Client: The target is fungal ergosterol biosynthetic protein 28: MVLSSSWIPDDGLLPKWLLFVSVLSIFNTAQAYARPLALTRRVYNQAAHEVTPLTSRMFGCWTLVSAVVRLYAAYHIRNPVVFGLLAWTFGIAWVHYFTELFVFRSARLLGPALSPVIVATTSLVWMYSTADYYIGAKAFL

The starting antibody Fv is: VH: QVQLVQSGAEVKKPGASVKVSCKAFGYTFTDYYMHWVRQAPGQGLEWVGWINPGSGETRYAQKFQGRVTMTRDTSISTAYMELSRLRSDDTAVYYCARALDESLDAFDSWGQGTMVTVSS VL: DIQMTQSPSSVSASVGDRVTIACQASQYTYDEVNWYQQRPGKAPQLLIYADDKLASGVPSRFSGSGSGTDFTLTINSLQPEDFATYYCQQEYGTTLTFGGGTKLEIK

Modelled complex:
């Protein structure tokens, strides 16, 4: 049995990417609540002593909010307000992980925290490249 | 290959201090927490504390708070543990151990141990 | 700090036997347990981390499990080289605690 096309967004590859990222983030939130020290200390591995169960749950809440926005954007990519909110989720993530890597040094450069910077950068570039197609570039400015 | 090489055995009198070294080989010293664990003769393992060699931050078991100081020299990839006001019950083998990358409280590499004997 | 209570303190078993070693934390910590093997005169070696994951080079006859405050290490089909003392270890509040150890003697 193949999944119905109504469950998989078909307006290009970007919405499929957003669905994938959203699902992974939801699992990460579940893991942050179930094993609050395991995942989050790997991310912030140069400040693992600052990661508490409460810190991990806060991290999970943040990633869940981002996942919800990205999930909605996967099915509403042509809505310019939703497209803007989507960009904010990647922009906030980029700033957070960049500052934790290079300013606060709570994470090792060649560790798990580098991946979100790459994902956020790639996603923002992809959105910029396709903004005219989905929403018209003027509406985004 | 990851290797931790510790300084040689020490004999000290009560009230003195001891400084044990642990030189790291085969990995980026500043990337992994370094722990110190001791074992009195015929007894179990006892955690002393950790140091983050990148930042220099430390945490000590409450039993040792005020008596232990952990430092490092990143230029020679060496961690140090200094224990002051030694007592006869501080006689033990002292190990350095590196935290595993995937679990920052599991120790995948251990030094050979340094025997510290405190006797009058 | 937490207390880790290990039982039994020693056990004798034959080659091929299944041995189970228990470890109990004094309170729930949200953290996972680690297990170490120490042969006489040697430094400890990591055996199991994150409750049930085998360290590099550890044979599959070793397994870990646990829930809440109760954790176990199981050795299926005991081998002569498994003669050693076994320790559990856990973290609470960024400090670490070892169990008292279990000496495994092979008949």
């Amino acid at each position: 049995m193949v999944l119905s096309s109504s469950w998989i967004p078909d307006d290009g590859l970007l919405p499929k990417w957003l669905l994938f990222v959203s699902v992974l983030s939801i699992f990460n939130t579940a893991q942050a609540y179930a094993r609050p020290l395991a995942l989050t200390r790997r991310v912030y591995n140069q400040a693992a002593h600052e990661v508490t169960p409460l810190t991990s749950r806060m991290f999970g809440c943040w990633t869940l909010v981002s996942a919800v926005v990205r999930l909605y954007a996967a099915y509403h990519i042509r809505n310019p307000v939703v497209f803007g909110l989507l960009a904010w989720t990647f922009g906030i993530a980029w700033v957070h992980y960049f500052t934790e890597l290079f300013v606060f040094r709570s994470a090792r450069l060649l560790g798990p925290a580098l991946s979100p910077v790459i994902v956020a950068t790639t996603s923002l570039v992809w959105m910029y490249s396709t903004a005219d197609y989905y929403i018209g570039a003027k509406a985004f400015l | 290959q990851v290797q931790l090489v510790q300084s040689g055995a020490e004999v000290k009198k009560p009230g003195a201090s001891v400084k044990v070294s642990c030189k790291a080989f085969g990995y980026t010293f500043t990337d992994y927490y370094m722990h110190w664990v001791r074992q009195a003769p015929g007894q179990g393992l006892e955690w002393v504390g950790w140091i983050n060699p990148g930042s220099g931050e430390t945490r000590y078991a409450q039993k040792f708070q005020g008596r232990v100081t952990m430092t490092r020299d990143t230029s020679i990839s060496t961690a140090y543990m200094e224990l002051s006001r030694l007592r006869s019950d501080d006689t033990a083998v002292y190990y350095c151990a590196r935290a595993l990358d995937e679990s920052l409280d599991a120790f995948d590499s251990w030094g050979q141990g340094t025997m510290v004997t405190v006797s009058s | 700090d937490i207390q880790m209570t290990q039982s039994p303190s020693s056990v004798s078993a034959s080659v091929g036997d299944r041995v189970t070693i228990a470890c109990q934390a004094s309170q729930y910590t949200y953290d996972e347990v680690n297990w170490y093997q120490q042969r006489p005169g040697k430094a400890p070696q990591l055996l199991i981390y994150a409750d049930d994951k085998l360290a590099s080079g550890v044979p599959s006859r070793f397994s870990g499990s646990g829930s809440g405050t109760d954790f176990t290490l199981t050795i299926n089909s005991l081998q002569p080289e498994d003669f050693a003392t076994y320790y559990c270890q856990q973290e609470y509040g960024t400090t670490l605690t070892f169990g008292g150890g279990t000496k495994l003697e092979i008949k």

Consultant: The structures and binding effects, however plausible, are predictions rather than measurements.

Client: Take H:Y33->Q, with each chain numbered sequentially, H: and L: marking the binder's heavy and light chains, and target residues unprefixed. This CDR-H1 tyrosine hydrogen-bonds to H49 and the backbone of A48. Would the mutation tighten or loosen the grip?

Consultant: Loosen it, the predictions say. No reliable pose emerges, but glutamine may be unable to reproduce the bonds that the rigid ring holds in position.

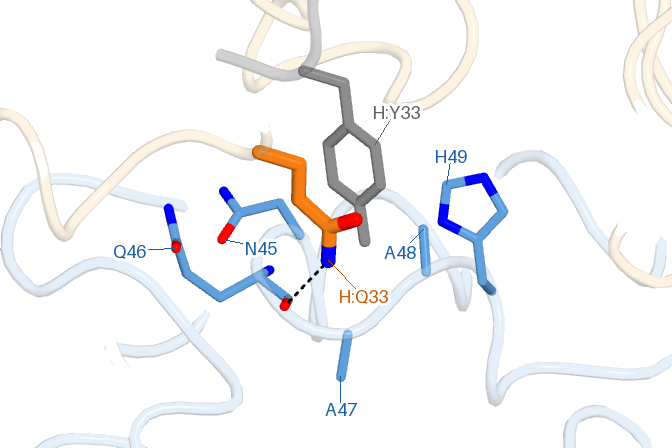
H:Y33->Q beside target residues N45 to H49, with the old side chain gray, the new one orange and the target's residues blue. Here and below, any dashes link polar atoms that lie close in one sampled model; the discussion ignores those that don't recur across predictions.

Client: H:W50 in CDR-H2 rests against H49, while H:E102 in CDR-H3 grazes R42. Does binding survive H:W50->Y + H:E102->Q intact?

Consultant: No, predicted binding weakens, and the candidate's placement is uncertain. A smaller ring may cover H49 less well, though neither mutation can be blamed alone.

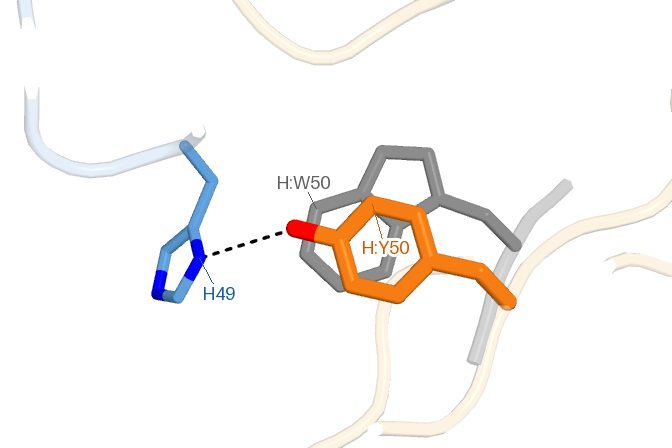
H:W50->Y beside target H49.

Client: Could H:Y33->E, replacing the tyrosine that bonds to A48 and H49, give a tighter hold?

Consultant: No, a looser hold is expected. There is no trustworthy pose to inspect, but a flexible, charged side chain is probably a poor substitute for the aromatic ring.

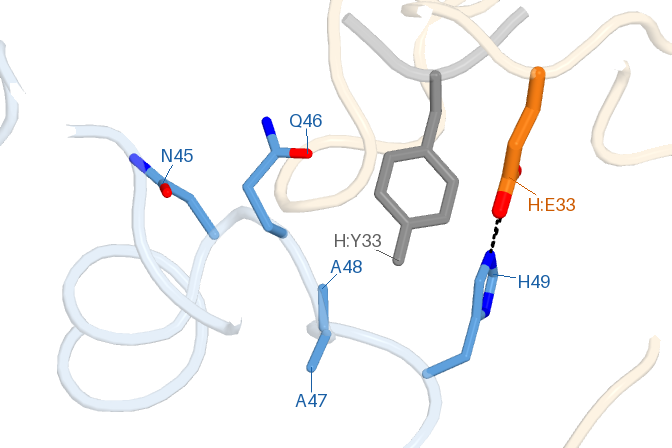
H:Y33->E beside target residues N45 to H49.

Client: True or false: H:E102->D, at the position that only brushes R42, changes binding very little.

Consultant: True, as modelled. Aspartate skims R42 and N45, so shortening the acid seems to exchange one marginal contact for others. The starting design remains the running best.

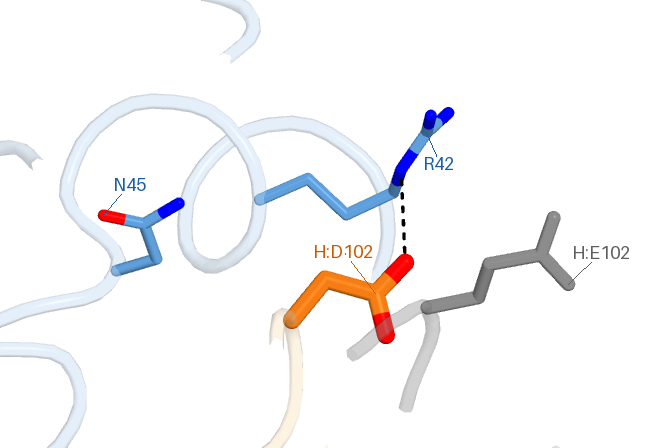
H:E102->D beside target R42 and N45.

Client: H:Y33 bonds to A48 and H49, and H:N52 in CDR-H2 to the backbone of Q46. Can the H:Y33->V + H:N52->H candidate out-bind the running best?

Consultant: No, it is predicted to fall short, with no dependable pose. Valine's side chain cannot hydrogen-bond, and histidine may fit poorly where asparagine sits, but their effects cannot be separated.

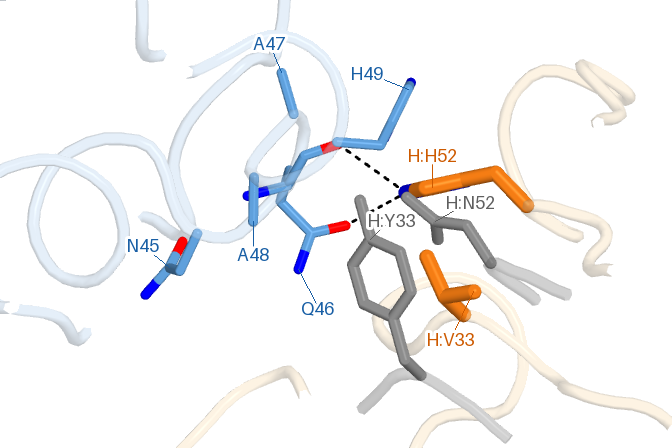
H:Y33->V + H:N52->H beside target residues N45 to H49.

Client: In CDR-L3, L:T94 leans on H49. Would L:T94->S tighten or loosen the grip?

Consultant: Tighten it, by prediction, making this candidate the running best. Serine hydrogen-bonds to the backbone of H49. Elsewhere, H:Y33 gains packing against H49, while H:L104 loses its packing against A48. Dropping the methyl group plausibly lets the hydroxyl reach the backbone.

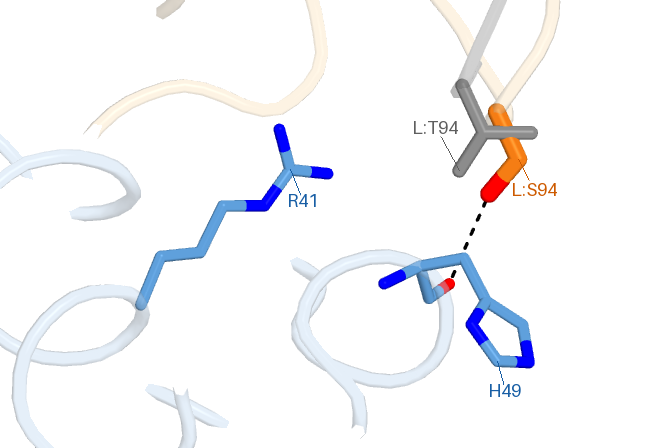
L:T94->S beside target R41 and H49.

Client: Does binding survive H:W50->R intact, given that the tryptophan lies against H49?

Consultant: No, computed binding weakens sharply. The new contacts are unclear, but arginine likely lacks the broad aromatic face that suits the histidine, and it brings positive charge toward an arginine-rich site.

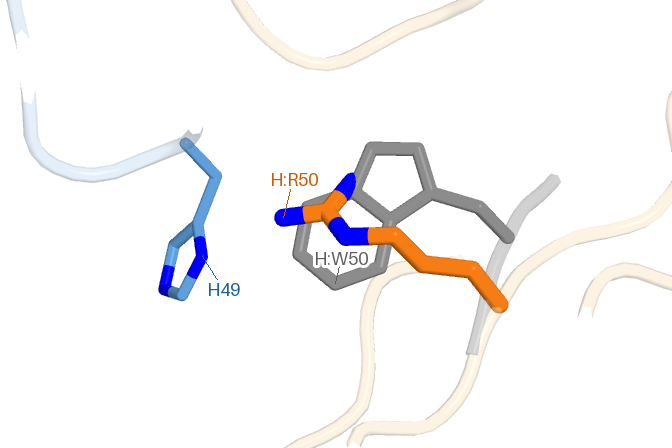
H:W50->R beside target H49.

Client: L:D31 in CDR-L1 sits against L37. Could L:D31->Y give a tighter hold?

Consultant: Yes, a tighter hold is predicted, and the mutation is kept. Tyrosine contacts both L37 and P53, nonpolar residues that probably suit a ring better than a charge. The pose also shifts, costing H:D31 its backbone hydrogen bond to Q46 and L:Y30 its contact with P36, so the gain may not be purely local.

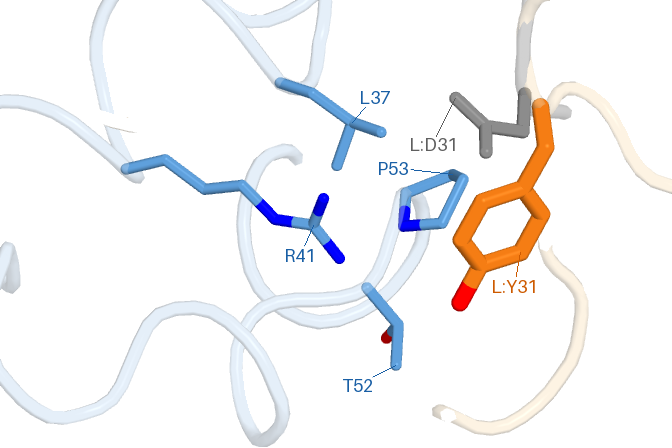
L:D31->Y beside target L37, R41, T52 and P53, with the old binder laid onto the new pose.

Client: Its neighbor L:Y30 still rests on P53. True or false: compared with the running best, L:Y30->E changes binding very little.

Consultant: False; modelled binding improves. Glutamate keeps the P53 contact and adds a salt bridge to R57, the likely source of the gain. This mutation carries forward too.

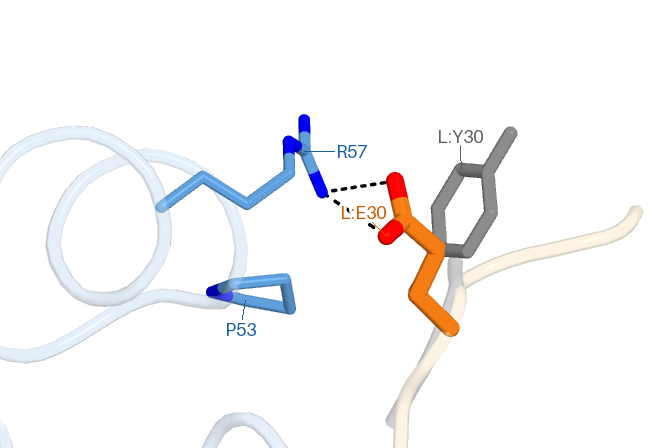
L:Y30->E beside target P53 and R57.

Client: H:D31 in CDR-H1 now hydrogen-bonds to Q46 and lies against R108. Can the H:D31->I candidate out-bind the running best?

Consultant: No, it ties in the predictions, so aspartate stays. Isoleucine loses the hydrogen bond but still touches R108, suggesting that the bond contributes little or that nonpolar packing compensates.

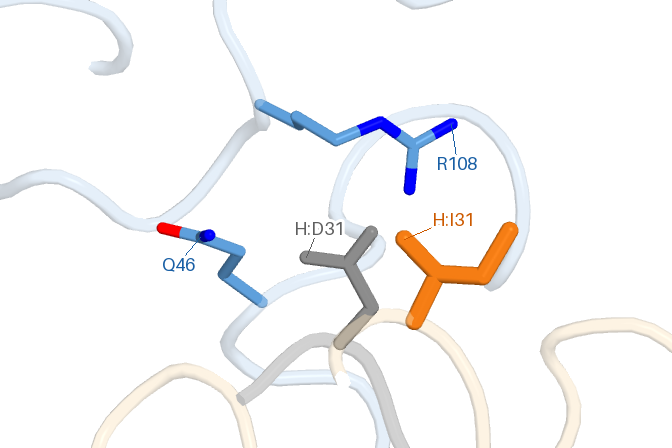
H:D31->I beside target Q46 and R108.

Client: H:Y33 now nestles against A48 and H49, bonding to both backbones and the histidine side chain. Would H:Y33->T tighten or loosen the grip?

Consultant: Loosen it, as computed. Threonine makes no lasting target contact. H:L104 also loses its packing with H49, and L:A50 its backbone hydrogen bond to R35, although H:D101 gains a salt bridge to R42. A hydroxyl apparently does little here without the ring's reach and surface.

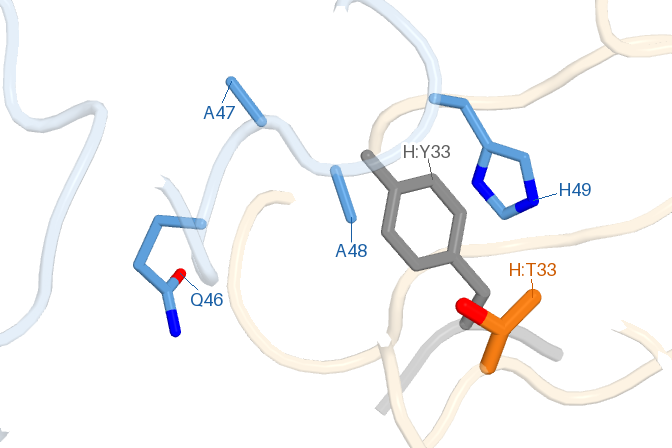
H:Y33->T beside target residues Q46 to H49.

Client: H:G54 in CDR-H2 has no consistent target contact, and H:E102 now presses against R42. Does binding survive H:G54->N + H:E102->G intact?

Consultant: Yes, and predicted binding improves greatly, so both join the running best. Asparagine lies against Q46 and hydrogen-bonds to it, while glycine only skims R41, R42 and N45. The added bond may help, and glycine may let CDR-H3 settle more comfortably, but neither mutation is isolated.

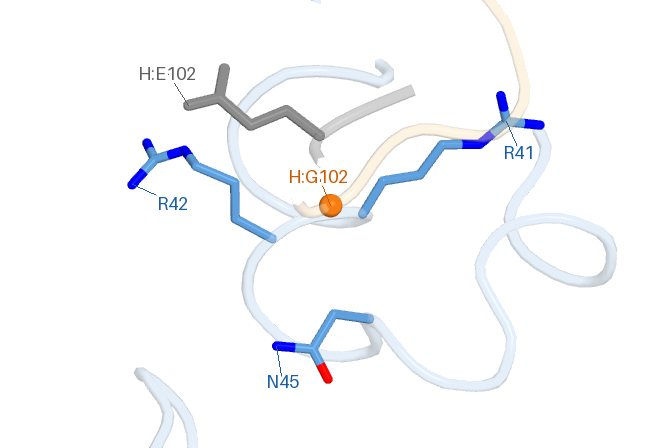
H:E102->G beside target R41, R42 and N45.

Client: H:L104 in CDR-H3 is tucked against H49. Could H:L104->G give a tighter hold?

Consultant: No, the modelled hold is looser. Glycine merely grazes A48, and both H:Y33 and H:E57 lose their packing with H49. H:S103 gains a backbone hydrogen bond to R41, but L:K53 comes near the similarly charged R35. Leucine's bulk probably supports the cluster around the histidine.

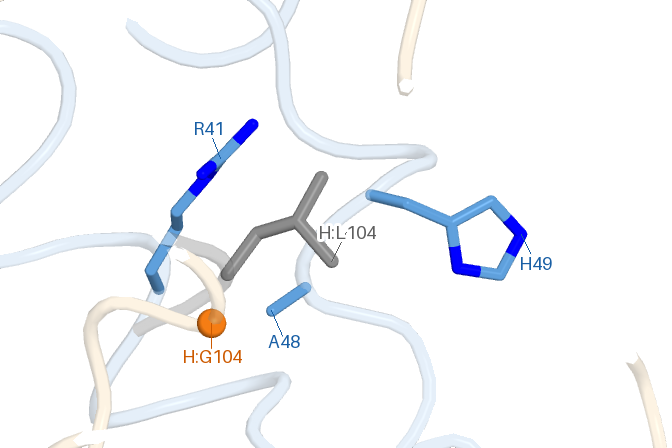
H:L104->G beside target R41, A48 and H49.

Client: H:T30 in CDR-H1 hydrogen-bonds through its backbone to Q46. True or false: H:T30->P changes binding very little.

Consultant: True, according to the predictions. Proline retains only a glancing contact with Q46, so the bond seems dispensable, perhaps because other residues also hold that glutamine. Threonine stays.

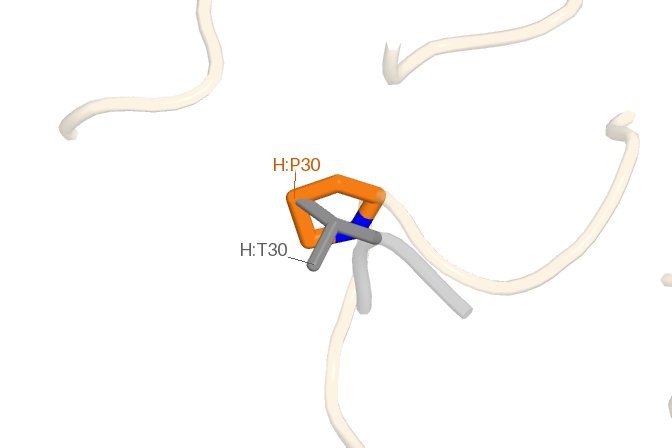
H:T30->P, with no target residue close enough to be drawn.

Client: Which candidate is best overall?

Consultant: The one carrying H:G54->N + H:E102->G + L:Y30->E + L:D31->Y + L:T94->S. It is predicted to bind far better than the starting design, with a confidently modelled interface. Its sequence is: VH: QVQLVQSGAEVKKPGASVKVSCKAFGYTFTDYYMHWVRQAPGQGLEWVGWINPNSGETRYAQKFQGRVTMTRDTSISTAYMELSRLRSDDTAVYYCARALDGSLDAFDSWGQGTMVTVSS VL: DIQMTQSPSSVSASVGDRVTIACQASQYTEYEVNWYQQRPGKAPQLLIYADDKLASGVPSRFSGSGSGTDFTLTINSLQPEDFATYYCQQEYGSTLTFGGGTKLEIK

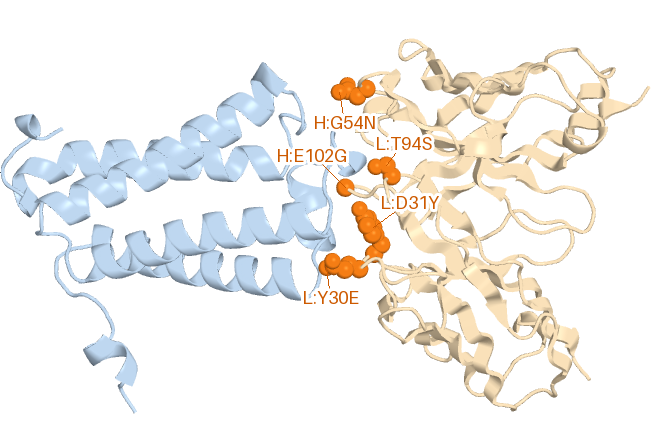
The whole final complex, with the target pale blue, the binder pale orange and the side chains that differ from the start as orange spheres.

Client: What does this target want from a binder?

Consultant: The predictions favor surrounding H49, with tyrosine at H:33 for packing and hydrogen bonds, tryptophan at H:50 for a broad aromatic face, leucine at H:104 for bulk, and serine at L:94 to reach the backbone. Nearby, the amides of H:N52 and H:N54 hold Q46, though the benefit of H:N54 is seen only together with glycine at H:102.

They also favor an aromatic ring at L:31 against L37 and P53, and acids facing the target's arginines. The pairing of L:E30 with R57 has the most direct support. The final model also pairs L:E91 with R41, L:D52 with R35, and both H:D31 and H:D101 with R108, although H:31 tolerates isoleucine, much as H:30 tolerates proline.

To preserve predicted binding, avoid stripping the cluster around H49: trading H:Y33 for a smaller, nonaromatic residue, putting arginine at H:50, or cutting H:L104 back to glycine.